Nanobody changes against ferrous iron transport protein A

A lysine on a surface loop stands out at this site on ferrous iron transport protein A from Planctomycetota, where the starting nanobody's CDR3 gathers around it. Structures and the effects of sequence changes alike are inferred by computation, not measured.

Target, possibly one domain of the protein: MHRRPPPALIDHVHGDKLIALDRVPPGQSVQIARLVGCPEHVRRLEEMGLRPGVVVHVVRHGRPCIVRSGSSRLCFRCSDLLGVLVHNCPVANE

Starting nanobody: QVQLQESGGGLVQAGGSLRLSCTASGRTSSLFSMGWFRQAPGKEREFVATVLFIGGVTDYADSVKGRFTISRDNAKNTVYLQMNSLKPEDTAVYYCAADTVGISRLSDDYDYWGQGTQVTVSS

A model of the two together, with the target as the first chain:
């Protein structure tokens, strides 16, 4: 299928698609676009450093899901990451 | 594999309302988002509305905002498009779309599509 980009919809010029962080292949670095879900859960994720604009590196999925943010390794249940949406445009080398 | 079936299209006078339904079947447990696109004669397919299954977040094209409402029934794997205050320019084939990893306004980003349902709005 040949792609033809329509106008950008979700306030971003790059990577119009947003995907769940738990669906990002391991080994990729991606930028967080937004958090969705109940306010308490969103607030907790933000307190751990998962907020819009932050780049995270996916180390692995499983029990636990492991991501890196800067020098920190963060461990989650994969269900915790369903509400973390990232741009579908992997960030260049870490 | 996911199959999508639209229903609810038809002929309606301007100012009227219609409700479209789209039911997903097959391997639906991994669905992440569903939405609606439409294609009028002589025009390219355009985004209408989408909904995330997590949190119920919705998004709408500017041309339908305030008139159309997308909603879903999690128990039935069904999304609805309530179309109010219909105008002749809303005449199109409406397509249900679904994806397992993300949400987008771009039709190329959706892996699963229905066959379409015709909506015709007369003056």

Numbering is sequential along each chain, with no antibody scheme. The lysine is target K17. Beside it lie the target's strand residues L18 to A20 and helical R23, which also meet CDR3. CDR1 and CDR2 face a hydrophobic patch that includes target V36, L82 and L85. Every change is in the binder, and the template is the best design so far, initially the starting nanobody.

Mutant 1 combines F32K, I103F and R105F. F32 in CDR1 rests on target A20 and L85. In CDR3, I103 pairs backbones with target L18, and R105 has no steady contact. Carrying these changes, the nanobody is probably a far weaker binder than the template. No reliable binding geometry emerges. A lysine charge against hydrophobic residues could be costly, as could a ring beside the paired backbones.

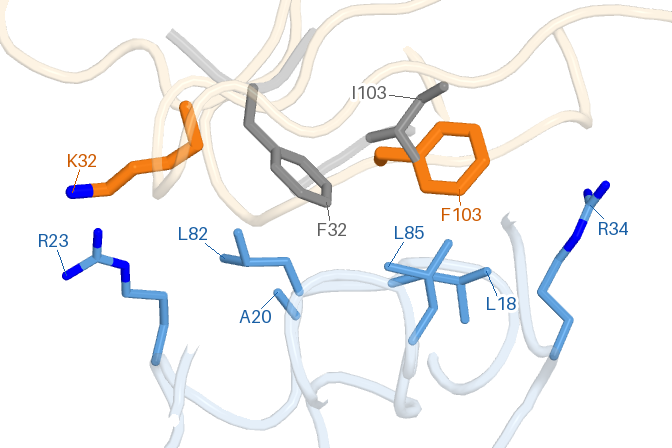
I103F and F32K near target L18, A20 and L85, with old side chains gray, new ones orange and target residues blue. Throughout, dashed lines are the polar contacts of just the one model drawn; the text follows the consensus of the predictions, so the two can differ.

Mutant 2 makes V101I and I103Q in CDR3. V101 shares a backbone hydrogen bond with target A20 and leans on target R23, while I103 pairs with target L18. In this variant, predicted recognition of the target is much poorer. The nanobody finds no settled position. Both new side chains could still allow backbone bonding, so the trouble may be their fit along the strand.

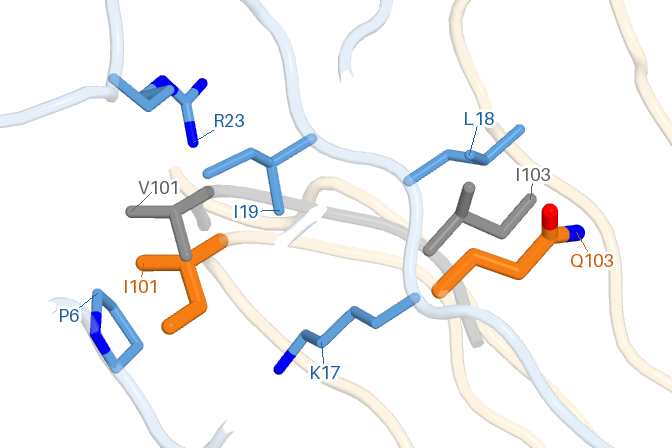
V101I and I103Q beside target K17, L18, I19 and R23.

Mutant 3 pairs I54L in CDR2 with D99N in CDR3. I54 touches target L82, and D99 forms a salt bridge with target K17. If tested, this mutant should come out far behind the template. Its placement is uncertain. Asparagine keeps aspartate's shape without the charge that attracts lysine, a plausible cause, though the leucine may contribute.

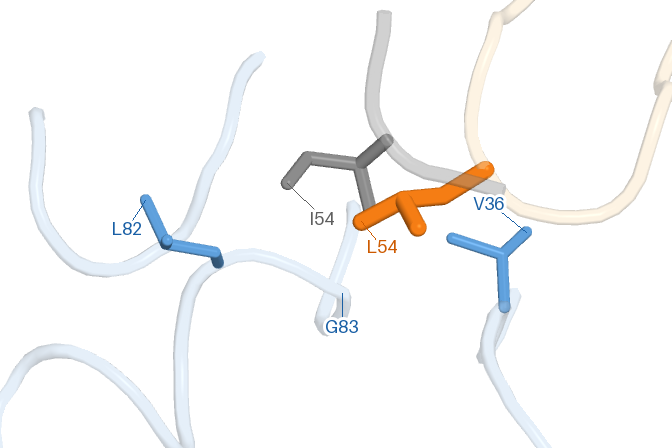
I54L near target V36, L82 and G83.

Mutant 4 has V101L, S104H and D109I, all in CDR3. V101 meets target A20 and R23. S104 and D109 both lie against target K17, to which D109 also hydrogen-bonds through its backbone. With these changes, binding is probably much weaker. No dependable complex is predicted. Added bulk and the loss of a nearby negative charge may make the lysine's surroundings less hospitable.

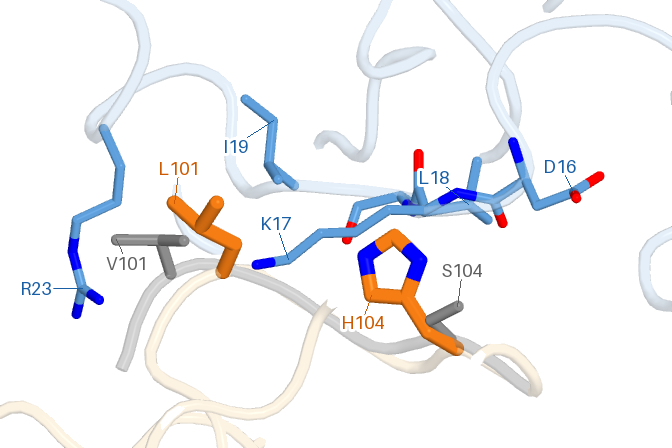
V101L and S104H laid onto the template's pose, near target K17, I19 and R23.

Mutant 5 brings V101T, L106R and D108G to CDR3. V101 contacts target A20 and R23, while L106 only grazes target D16 and D108 grazes target R4. Modelled recognition is better, and this mutant becomes the template. The nanobody shifts. T101 keeps the A20 backbone bond and adds a hydrogen bond to K17, and R106 lies against target G15, bonding to its backbone. G108 has no steady contact, and D109 loses its bond to K17. Threonine offers a hydroxyl in valine's shape, which may suit the lysine, but the arginine or glycine could also be responsible.

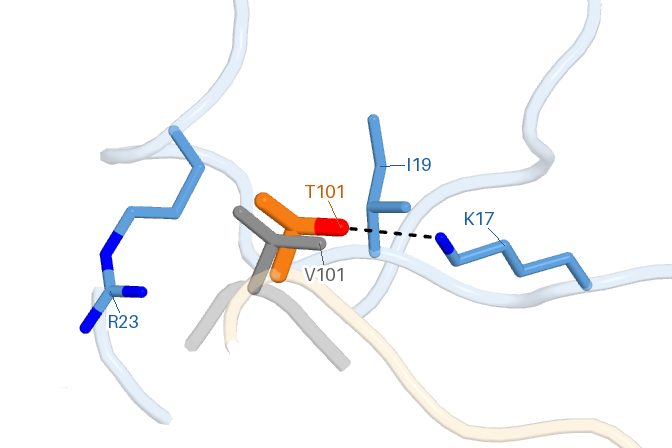
V101T among target K17, I19 and R23.

Mutant 6 combines I54P in CDR2 with T101F and S104N in CDR3. I54 rests on target L82, T101 bonds to target K17 and A20, and S104 touches K17. In a test, it should fall far behind the template. The prediction gives no clear arrangement. Phenylalanine cannot replace the hydroxyl's bond and may crowd the strand, though the other changes cloud the cause.

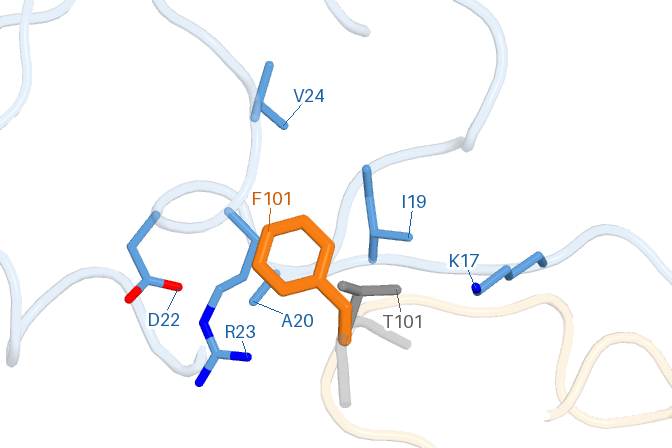
T101F laid onto the template's pose, near target K17, I19, A20 and R23.

Mutant 7 makes I103L, S104N and R105G in CDR3. In the template, I103 touches target I10 and pairs with target L18, S104 meets target K17, and R105 lies against target H12. So changed, the nanobody is probably a far weaker binder. It is not placed reliably. Losing isoleucine's strand-favoring branch and adding a flexible glycine might loosen the loop, and asparagine may fit poorly beside K17.

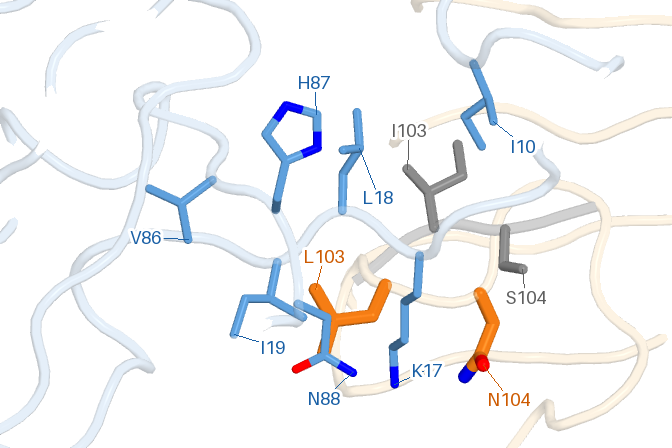
I103L and S104N laid onto the template's pose, near target I10, K17 and L18.

Mutant 8 has D99E and G102D in CDR3. D99 holds the salt bridge to target K17, and G102 skims target K17 to I19. Recognition is predicted to be much poorer, with no trustworthy geometry. Extra negative charge near the lysine is evidently not enough. Glutamate may overreach, or there may be no room for a side chain at 102, between the residues that pair with the strand.

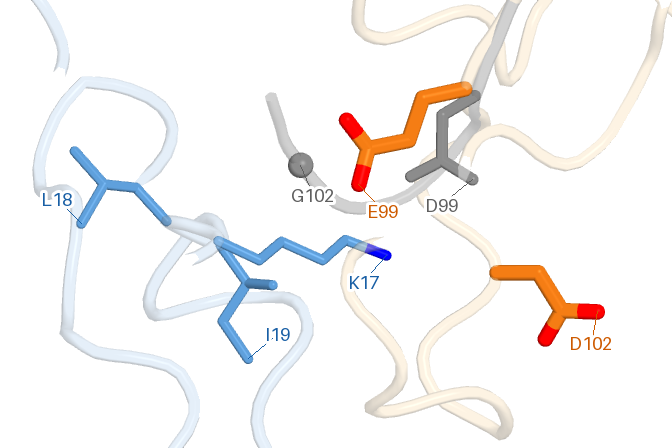
G102D and D99E laid onto the template's pose, beside target K17, L18 and I19.

Mutant 9 pairs F32L in CDR1 with T101E in CDR3. F32 sits on target A20 and L85, and T101 bonds to target K17 and A20. If tested, it should come out ahead of the template, so both changes carry forward. L32 now lies against target R23 and L82, and binder S30 gains a backbone hydrogen bond to R23. E101 makes a salt bridge with K17 and keeps the A20 bond. The gain could come from the charge pair, the reseated CDR1, or both.

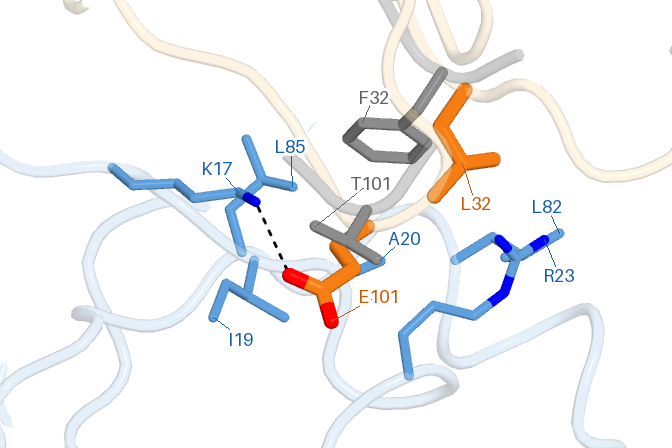
T101E and F32L with target K17, A20, R23, L82 and L85.

Mutant 10 combines M34V in CDR1, I54T in CDR2 and E101T in CDR3. M34 has no steady target contact, I54 touches target V36 and L82, and E101 engages target K17 and A20. Carrying these changes, the nanobody is probably a stronger binder, and it becomes the template. V34 stays clear of the target, and T54 keeps isoleucine's partners. T101 hydrogen-bonds to K17, retains the A20 bond and leans on target R23. A salt bridge from 101 thus seems dispensable, but the contacts do not single out the source of the gain.

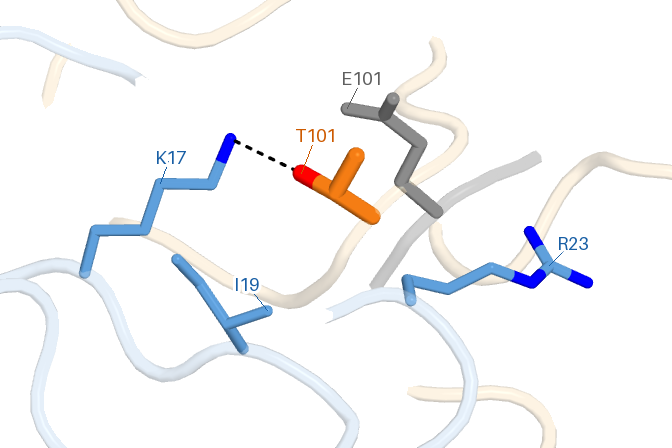
E101T among target K17, I19 and R23.

Mutant 11 makes T101A and D109M in CDR3. T101 contacts target K17, A20 and R23, while D109 rests against K17 and bonds to it through the backbone. In this variant, computed recognition is poorer. A101 keeps only the A20 backbone bond, whereas M109 preserves aspartate's contacts. That points toward the missing threonine side chain, although the charge lost at 109 may matter too.

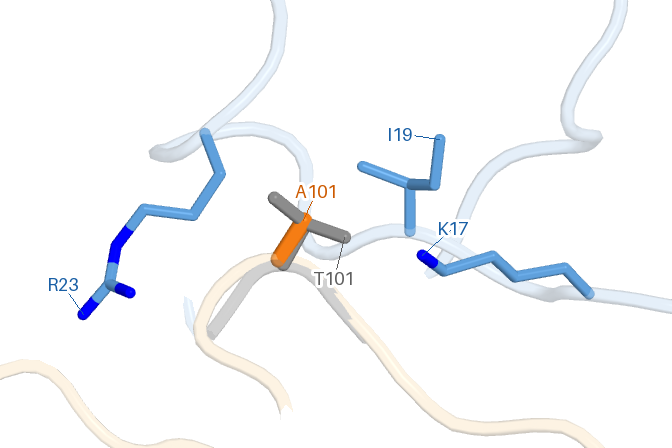
T101A beside target K17, I19 and R23.

Mutant 12 has L32V in CDR1 with R105Y and R106Q in CDR3. L32 spans target R23 and L82, R105 brushes target D16, and R106 lies against D16. If tested, it should trail the template. The nanobody shifts and Y105 finds target I10, but V32 no longer reaches L82 and Q106 has no steady partner. Valine may be too short, and glutamine lacks the positive charge that suits D16.

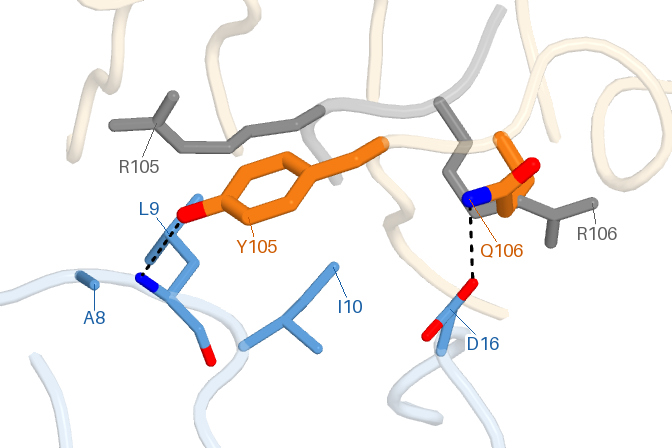
R105Y and R106Q near target I10 and D16.

Mutant 13 combines V57W in CDR2 with T100D and S104Q in CDR3. V57 lies on target R34 and V36, the backbone of T100 bonds to target R23, and S104 touches target K17. With these changes, the nanobody probably binds far more weakly. No convincing complex forms in the prediction. Tryptophan and glutamine may be too large for their places, and the effect of aspartate cannot be separated from theirs.

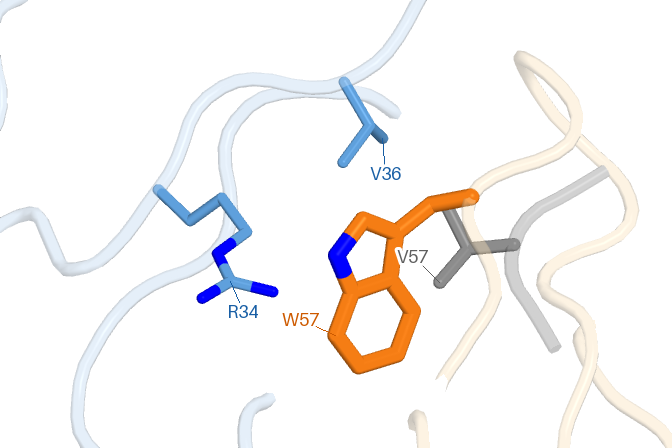
V57W beside target R34 and V36.

Mutant 14 pairs L32F in CDR1 with I103M in CDR3. L32 contacts target R23 and L82, and I103 pairs backbones with target L18. Predicted recognition is much poorer. M103 keeps the backbone bond, but the nanobody shifts, F32 returns to target A20 and L85, and binder T54 loses L82. The ring may draw the loops away from L82, or unbranched methionine may support the strand pairing less well.

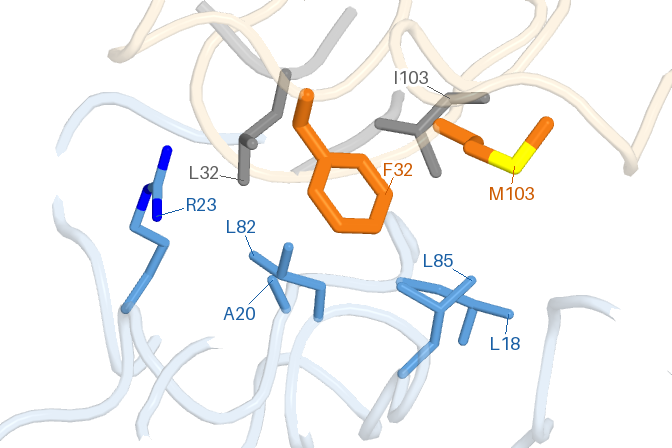
L32F and I103M with target L18, A20, R23, L82 and L85.

Mutant 15 makes V57F in CDR2 with T101Q and G102F in CDR3. V57 touches target R34 and V36, T101 meets target K17, A20 and R23, and G102 skims the target from K17 to A20. In a test, it should land far behind the template. Its position is unresolved. Glutamate, similar in size to glutamine, was accommodated at 101, so suspicion falls more on the rings, especially the one replacing glycine.

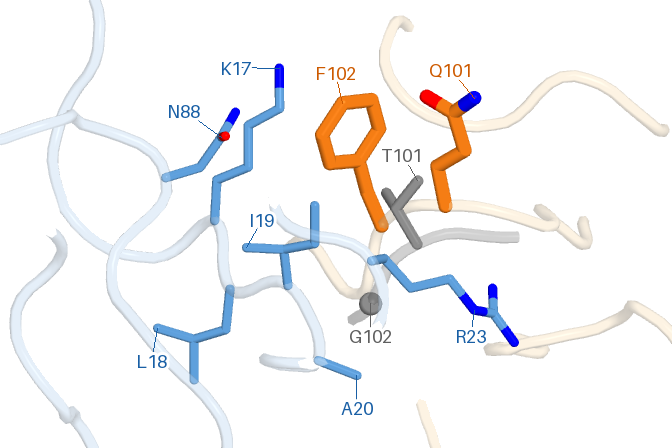
G102F and T101Q along target K17 to A20 and R23.

Mutant 16 has T54P and V57L in CDR2 with T100S in CDR3. T54 touches target V36 and L82, V57 touches target R34 and V36, and T100 bonds through its backbone to target R23. Carrying these changes, the nanobody probably binds about as well as the template, which stays in place. P54 keeps L82 but loses V36, while L57 and S100 retain the earlier contacts. These positions seem to accept modest substitutions, which makes proline a less likely culprit in mutant 6.

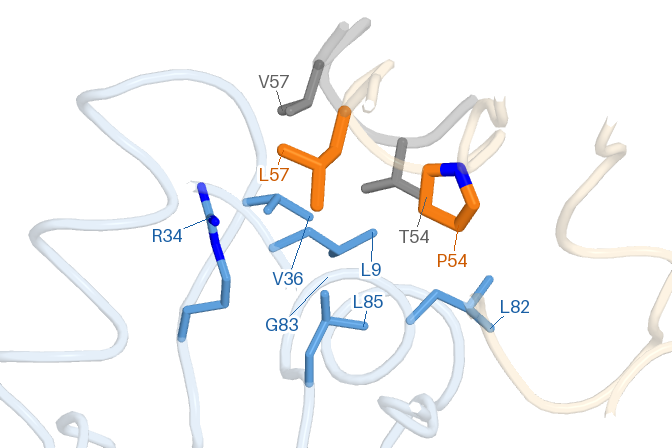
V57L and T54P near target R34, V36 and L82.

Mutant 17 pairs S30D in CDR1 with S104T in CDR3. The backbone of S30 bonds to target R23, and S104 rests against target K17. Modelled recognition is intact, at about the same level, and the template is kept. Both contacts persist. A backbone bond need not depend on the side chain, and threonine, unlike the larger residues tried at 104, remains a compact hydroxyl residue.

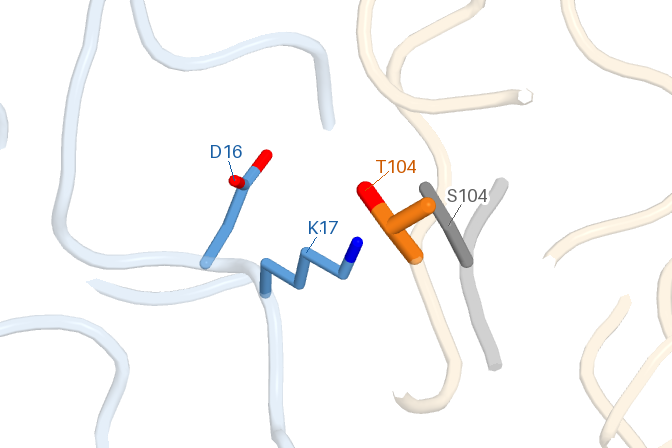
S104T beside target D16 and K17.

Mutant 18 combines S30T in CDR1, G55F in CDR2 and D109L in CDR3. S30 bonds to target R23, G55 grazes target G37, and D109 touches and bonds to target K17. If tested, it should come out far behind the template. T30 keeps its bond, F55 spreads over target V36, G37, H41 and G83, and binder T101 gains target I19. However, L109 touches K17 without the hydrogen bond, and binder L32 loses target L82. The ring may wedge the loops out of position, or the lysine may miss the aspartate.

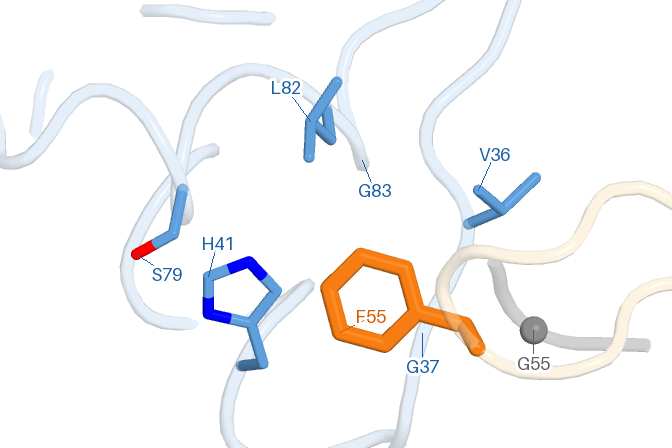
G55F near target V36, G37, H41 and G83.

The best design overall is mutant 10, which differs from the start by F32L, M34V, I54T, V101T, L106R and D108G. It is predicted to bind far better than the starting nanobody, with moderate confidence in the modelled interface.

Final nanobody: QVQLQESGGGLVQAGGSLRLSCTASGRTSSLLSVGWFRQAPGKEREFVATVLFTGGVTDYADSVKGRFTISRDNAKNTVYLQMNSLKPEDTAVYYCAADTTGISRRSGDYDYWGQGTQVTVSS

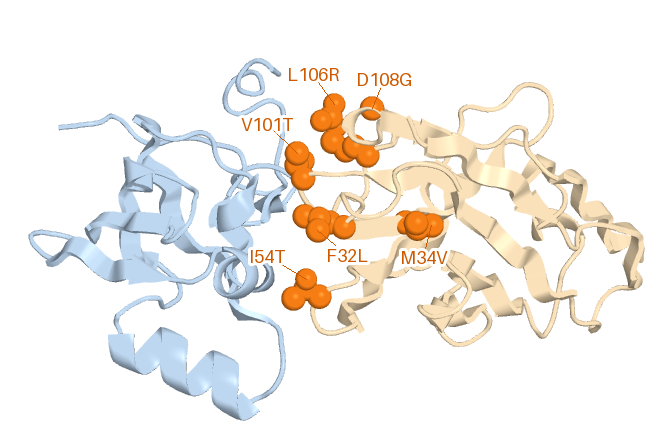
The whole final complex, with the target pale blue, the binder pale orange and side chains that differ from the start as orange spheres.

For this target, the predictions favor a CDR3 that pairs with the strand and surrounds K17 with polar groups. Binder positions 101 and 103 bond to the backbones of target A20 and L18, apparently best with glycine between them and isoleucine at 103. Around K17, the favored residues are aspartate at 99 and 109, serine or threonine at 104, and threonine at 101, where glutamate also serves. Arginine at 106 suits target D16.

Target R23 takes backbone bonds from binder positions 30 and 100, which allow some side-chain variation. Leucine at 32 spans R23 and L82, while compact or aliphatic residues at 52, 54 and 57 cover target L85, L82, V36 and R34.

The predictions disfavor aromatic rings at 55, 57 and 101 to 103, larger residues at 104, and replacing D99, G102, I103 or D109. Since changes always came in groups, these are patterns across mutants, and no single change is proven responsible.